Binder design against 3-demethoxyubiquinol 3-hydroxylase

Target, 3-demethoxyubiquinol 3-hydroxylase from Pseudomonadota: MKKSSKKKIEEFIRVDHAGERGAIKIYEGQLLALNTVVKDDAMKKTIEEMREHEREHADYFEKEIKKRGIRPTKFLPLWDLLGVGLGFGSTILGKKAAMLCTASVEEVIDEHYQNQIDQIESDEKELKKKIIKFREDELHHKDIAYEQGATKEGIYSLFDKIIKTGSRIAINISEKI

Starting minibinder, 78 residues: VSKKERILLAFVVLITHLLVPMAKEILADLEEADDDGGDDDDEDEEREELREEIKSSIDMLSEFLEIAEEEFEEFLRQ

A model of the two together, with the target as the first chain:
Amino acid sequence: MKKSSKKKIEEFIRVDHAGERGAIKIYEGQLLALNTVVKDDAMKKTIEEMREHEREHADYFEKEIKKRGIRPTKFLPLWDLLGVGLGFGSTILGKKAAMLCTASVEEVIDEHYQNQIDQIESDEKELKKKIIKFREDELHHKDIAYEQGATKEGIYSLFDKIIKTGSRIAINISEKI
Amino acid sequence: VSKKERILLAFVVLITHLLVPMAKEILADLEEADDDGGDDDDEDEEREELREEIKSSIDMLSEFLEIAEEEFEEFLRQ
């Protein structure tokens, strides 16, 4: 027999909340580096714009968490710390690493949102519309990151794989716990 | 290999070296929670799927770490 769609919708919102918050924390880590030790005004402007778009996404899922009485993931403090650390660390390593960090995370979020879109039924059509819109925004951020220097050449390929594997673990954990 | 790429490789080694033990700790915590008993069959199946995904990810991260460490050791010999 089929599983409860309510349970699945709660799991989707829990992990989406964690994911949007994690993206903001990565941008905040990148901006911390750009405001302290890295001088690159063009990259700073790009990241500030992307962070503002992500804040709208996060606000939506914050409201859904409260409205539906969903327990946020237990690991938000850990993801917050890892996000800021990853954003800061990748940015002090240079533009290629900073932009690849953004692109790699966005690619995992894109895959994740597409999978949710495929599973959300018409009884949750407003949620589905939001996730479709947010996925389009994530794809745009990914395109910007590649235009601004993200690359998977050489050792950056290994960096991409590690970021994606870590992101997928965080998503899987945040969905259930 | 440029100086920036060597520093990136060192960063990759460091973050991967942290991720594997963290993933193992989370896996251990999930196994400990199961000993409480009383869950239905659907939740048991979902937790087993999560354990398998974490185990698979630990294996992938361990492989990536070996690659990164070998590259980093080669740089140190130069």

The site is mostly helical and largely hydrophobic. One stretch of the target contributes F75, L78, L82, G89 and L93. Another runs from I155, Y156 and F159 through I162, T165 and I169 to N172, I173, K176 and I177, with the charged K7 and E11 nearby. The binder lays two helices over this surface. Its first helix touches both stretches, while its second follows the target from L158 to I177 and makes salt bridges to target K7 and K176.

All structures and binding effects described here are computed, and none is measured. Each step applies one or more swaps to the template, meaning the best design so far, and is compared with it.

Step 1. Swapping M to Y at position 22, in the first helix, is predicted to weaken binding. Binder M22 rests against target L78 and L82, whereas with tyrosine the complex has no reliable predicted arrangement. A flexible methionine can mould itself to the leucines, and a rigid ring with a polar tip probably cannot. The template keeps M22.

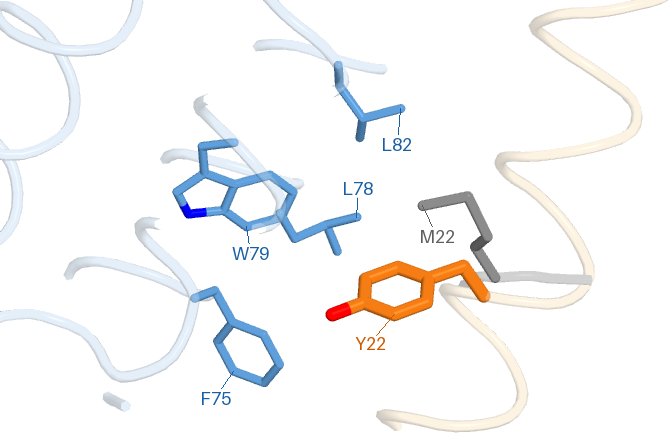
M to Y at binder position 22 near target F75, L78, W79 and L82, with the old side chain in gray, the new one in orange and target residues in blue. Throughout, dashed lines are the polar contacts of just the one model drawn; only those that persist from model to model count as bonds in the text.

Step 2. With S to F at position 57, in the second helix, the design ranks lower. The small serine lies against target I169, and the phenylalanine variant cannot be placed on the target with confidence. Although an aromatic ring suits isoleucine chemically, the helix may sit too close here to leave room for one. S57 stays.

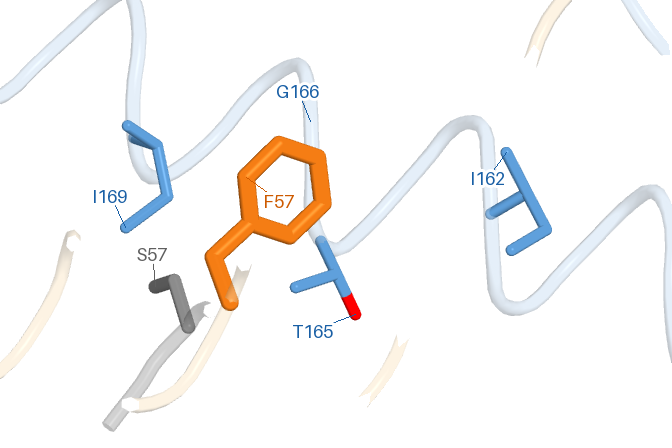
S to F at binder position 57, with target I162, T165, G166 and I169.

Step 3. The swap of I to A at position 15, in the first helix, comes out behind in the prediction. Binder I15 only grazes target F159 and I162, yet the alanine version has no dependable docked structure. Such light contact does not readily explain the loss. The isoleucine may fill space at the interface or support neighbouring binder side chains, and it is retained.

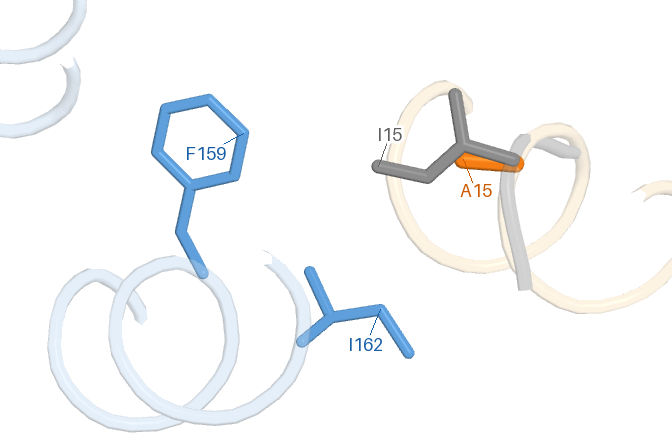
I to A at binder position 15, with target F159 and I162.

Step 4. Changing M to Q at position 60, in the second helix, is predicted to be advantageous. Both side chains merely brush target T165, so the contacts at this step do not account for the gain. An amide is a plausible neighbour for a threonine hydroxyl, and it may suit a lightly buried position better than methionine does. Q60 enters the template.

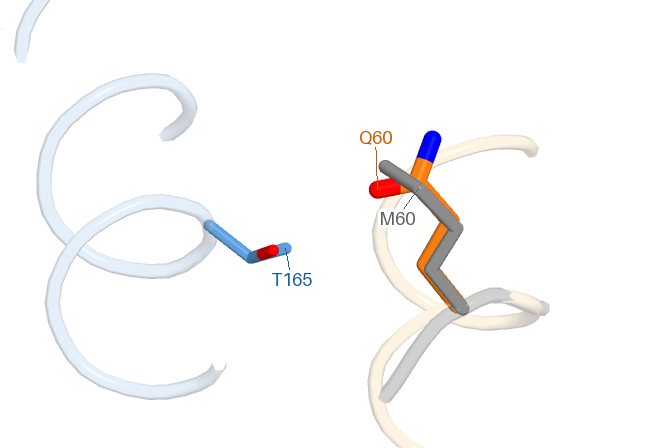
M to Q at binder position 60, with target T165.

Step 5. A to T at position 23 and I to L at position 54, made together, rank much higher. In the first helix, A23 has no consistent contact with the target, while T23 reaches target I169. In the second, L54 lies against target I173 just as I54 does. Threonine may fill a small gap, and leucine may fit better or favour the helix more than isoleucine, but neither swap is tested alone, so the credit belongs to the pair. Both are carried forward.

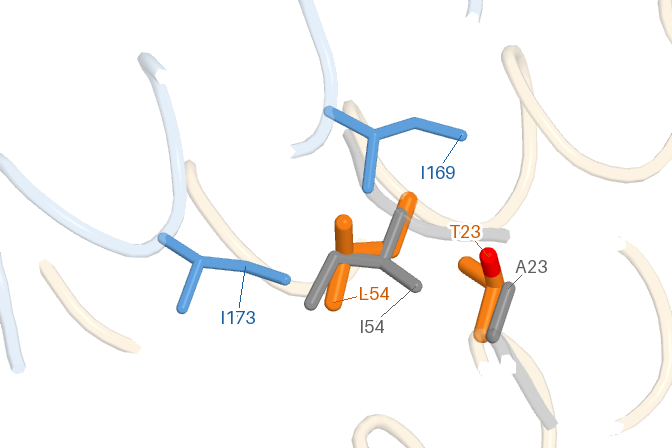
I to L at binder position 54 and A to T at position 23, with target I169 and I173.

Step 6. L to Q at position 50, in the second helix, is predicted to be damaging. Binder L50 sits against target N172, K176 and I177. Glutamine still touches N172 and K176 and adds hydrogen bonds with N172, involving both side-chain and backbone atoms, but it gives up I177. Binder L54 also moves from target I173 to N172, while binder E43 gains a salt bridge to target K7. The new polar contacts apparently do not repay the lost hydrophobic packing, and the template keeps L50.

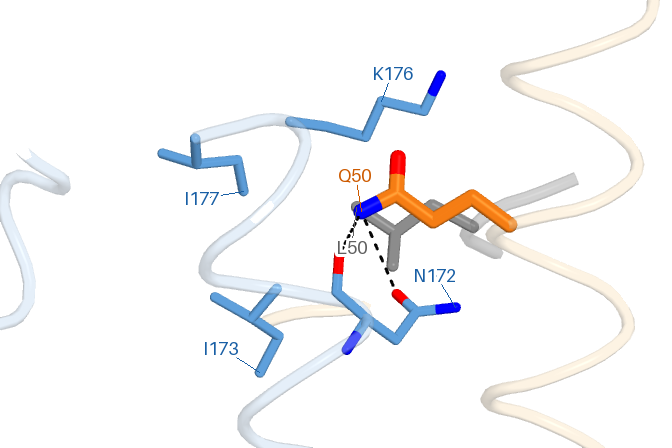
L to Q at binder position 50, with target N172, I173, K176 and I177.

Step 7. The design with L to F at position 8, in the first helix, ranks lower. Binder L8 nestles against target I155, Y156 and F159. Phenylalanine keeps these neighbours and extends to target L93 and A97, so the contacts alone do not explain the result. The ring may crowd a space that leucine already fills well. L8 remains.

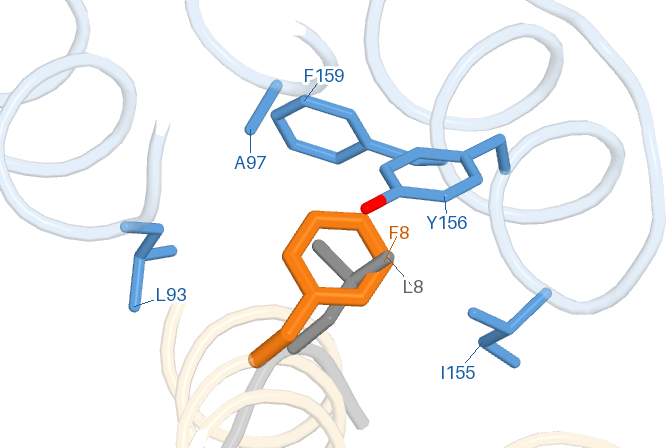
L to F at binder position 8, with target L93, A97, I155, Y156 and F159.

Step 8. Combining L to F at position 19 with S to F at position 57 is predicted to weaken binding greatly. In the template, L19 of the first helix lightly touches target I162 and G166, and S57 of the second meets target I169. With both rings present, no trustworthy binding geometry emerges. Crowding along this target helix is a likely cause. F57 is already unfavourable by itself on the earlier template of step 2, so the share due to F19 is unknown. Neither swap is kept.

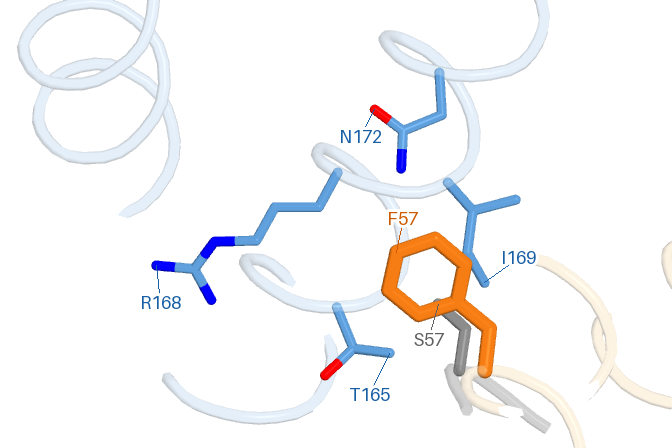
S to F at binder position 57, with target T165, R168, I169 and N172.

Step 9. E to Q at position 5, near the start of the first helix, is predicted to be tolerated, with essentially no change. Either side chain leans on target I155. The two have nearly the same shape, which suggests that this contact depends little on charge. The template stays with E5.

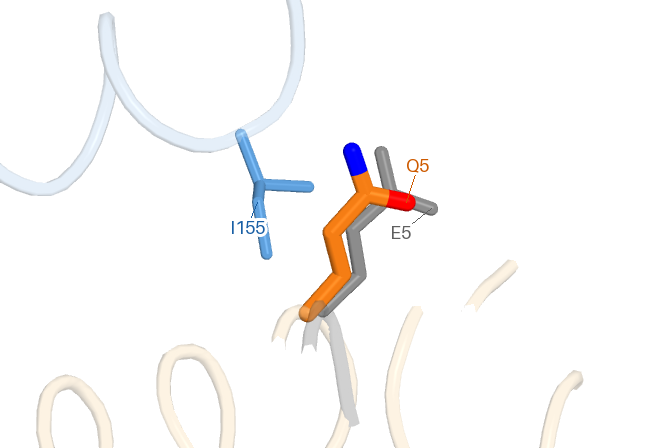
E to Q at binder position 5, with target I155.

Step 10. Pairing K to Q at position 3 with F to L at position 64 comes out about level in the prediction. Position 3, in the first helix, has no lasting target contact with either residue. In the second helix, F64 covers target L158, K161 and I162, and the smaller leucine retains only K161 and I162. Binder I67 picks up target L158 and binder L61 gains target I169. Meanwhile binder V12 loses target L158, and binder Q60 loses a hydrogen bond that it makes to target T165 in the current template. The gains and losses may offset each other, and neither swap is adopted.

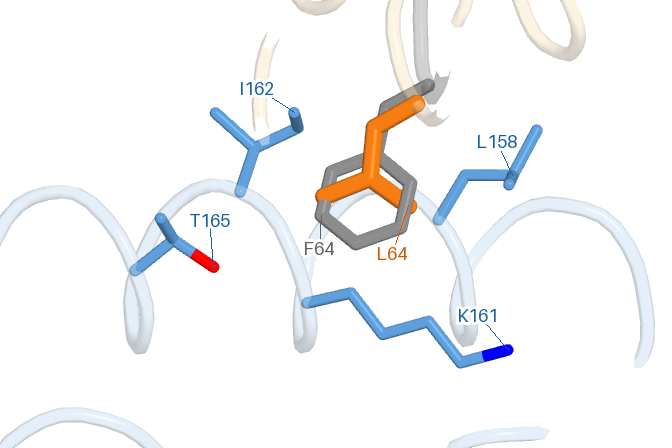
F to L at binder position 64, with target L158, K161, I162 and T165.

Step 11. With I to V at position 26, in the first helix, the design ranks about the same. Valine preserves the contacts of isoleucine with target F75 and I173. Binder M22 shifts from target L82 to W79, and binder E53 settles against target N172. A slightly shorter side chain with the same branching near the backbone seems sufficient here, but it offers no advantage, so I26 stays.

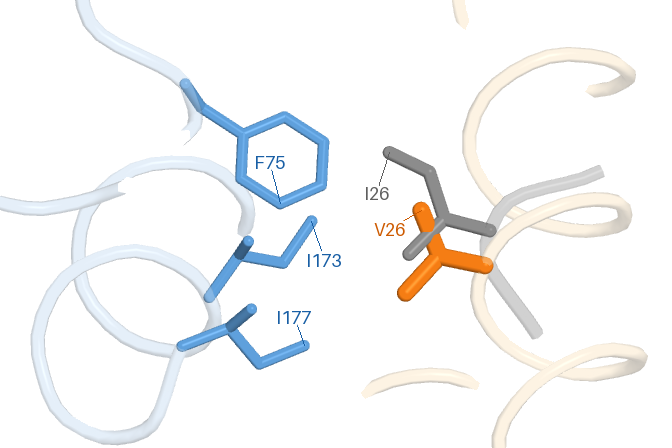
I to V at binder position 26, with target F75, I173 and I177.

Step 12. Swapping L to S at position 61, in the second helix, comes out far behind in the prediction. Binder L61 presses against target T165, while serine only skims T165 and I162. The effect spreads, as binder M22 loses target L78 and binder F64 loses target L158. The leucine's nonpolar bulk probably helps seat both helices, even though its direct partner is a threonine. The template keeps L61.

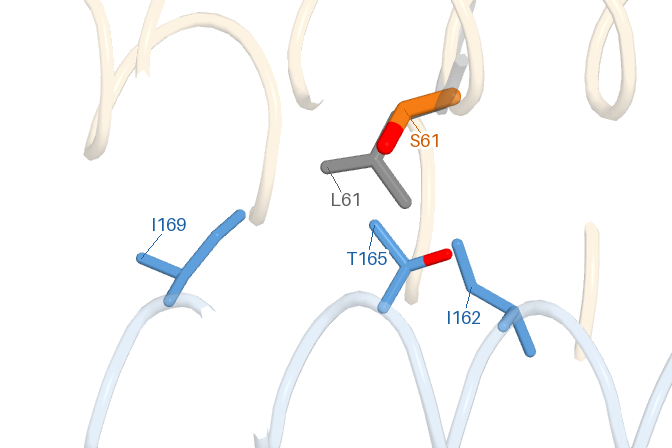
L to S at binder position 61, with target I162, T165 and I169.

Step 13. I to L at position 26 together with L to D at position 50 is predicted to be highly damaging. In the template, binder I26 meets target F75 and I173, and binder L50 meets target N172, K176 and I177. The variant has no credible modelled placement. A short, charged aspartate beside target I177 is a reasonable suspect, given the result with glutamine in step 6. However, leucine branches differently from isoleucine and valine and could also fit poorly at position 26. Both swaps are dropped.

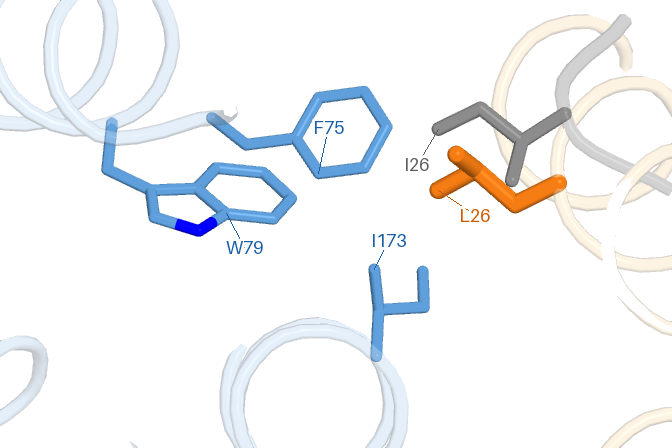
I to L at binder position 26, with target F75, W79 and I173.

Step 14. The combination of L to M at position 8 and L to E at position 54 ranks far lower. The template's L8 contacts target I155, Y156 and F159, and its L54 contacts target I173. After the swaps, the prediction cannot settle on a bound structure. Burying a carboxylate against isoleucine is likely to be costly, and methionine may match the space at position 8 less well, but the effects cannot be separated. Both leucines remain.

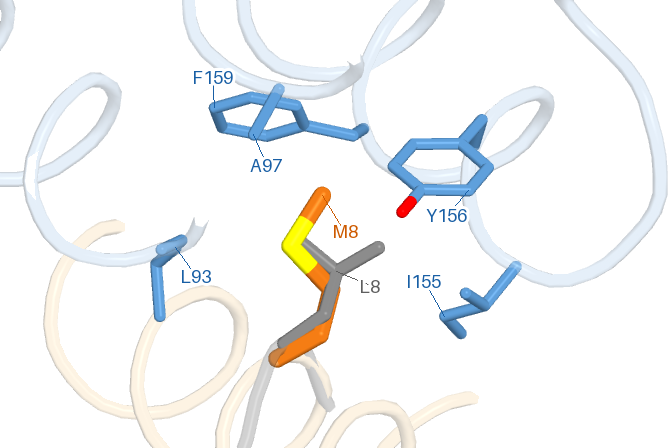
L to M at binder position 8, with target L93, A97, I155, Y156 and F159.

Step 15. Changing I to N at position 7, in the first helix, is predicted to strengthen binding. Binder I7 lies against target L93, whereas asparagine hardly reaches it. Reduced contact does not itself explain a gain. This position may be exposed enough to prefer a polar residue, especially as binder F11 also covers target L93. N7 joins the template.

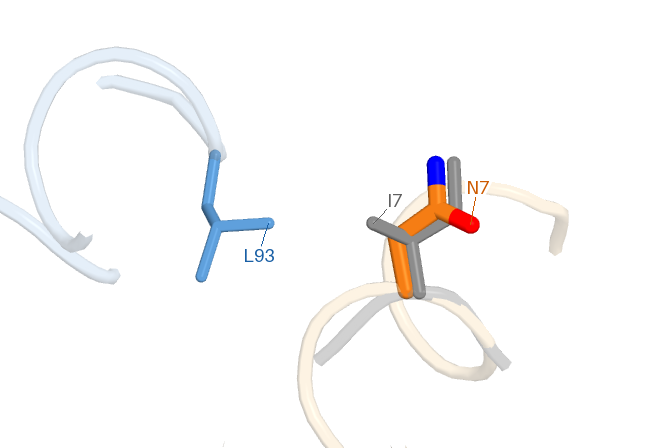
I to N at binder position 7, with target L93.

The best design overall is the template after step 15: VSKKERNLLAFVVLITHLLVPMTKEILADLEEADDDGGDDDDEDEEREELREELKSSIDQLSEFLEIAEEEFEEFLRQ

It carries I to N at position 7, A to T at position 23, I to L at position 54 and M to Q at position 60. It ranks far higher than the starting design, and its interface is predicted with confidence.

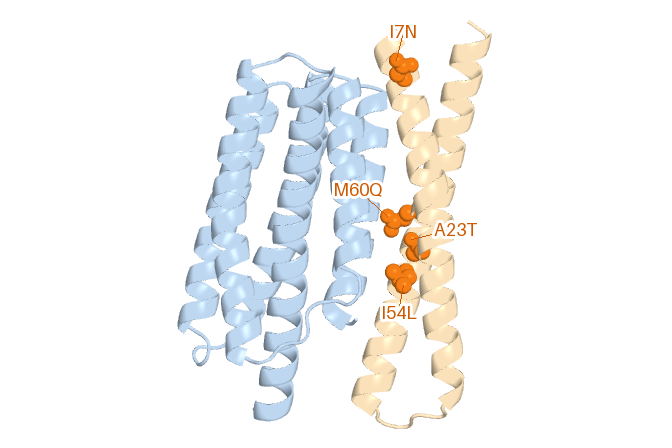
The whole final complex, with the target in pale blue, the binder in pale orange and the side chains that differ from the start as orange spheres.

For this target, the predictions favour closely fitted, mostly medium-sized hydrophobic side chains along both binder helices. The first helix does best with leucine at position 8 against target I155, Y156 and F159, isoleucine at 15 against target I162, and methionine at 22 against target L78 and L82. Isoleucine or valine serves at 26, against target F75 and I173. Binder F11 and V12 also pack against target F159, though no step varies them. The second helix favours leucine at 50 by target I177 and at 61 by target T165. Leucine at 54, against target I173, is favoured in combination with threonine at 23, against target I169. Phenylalanine at 64 covers target L158, K161 and I162, and leucine appears acceptable there in the one pairing tried.

Polar residues are favoured at selected positions: the small serine at 57, asparagine at 7, and glutamine at 60, which hydrogen bonds to target T165 in the final model. That model also has binder E53 hydrogen bonding to target N172 and binder E43 and E46 pairing with target K7, all untested by swaps, with E46 close to the like charge of target E11.

The predictions argue against the aromatic swaps tried at positions 8, 22 and 57, against shrinking 15 or 61, and against trading the hydrophobic packing at 50 for hydrogen bonds. Acidic residues at 50 and 54 also look unfavourable, although each is tested only alongside another swap.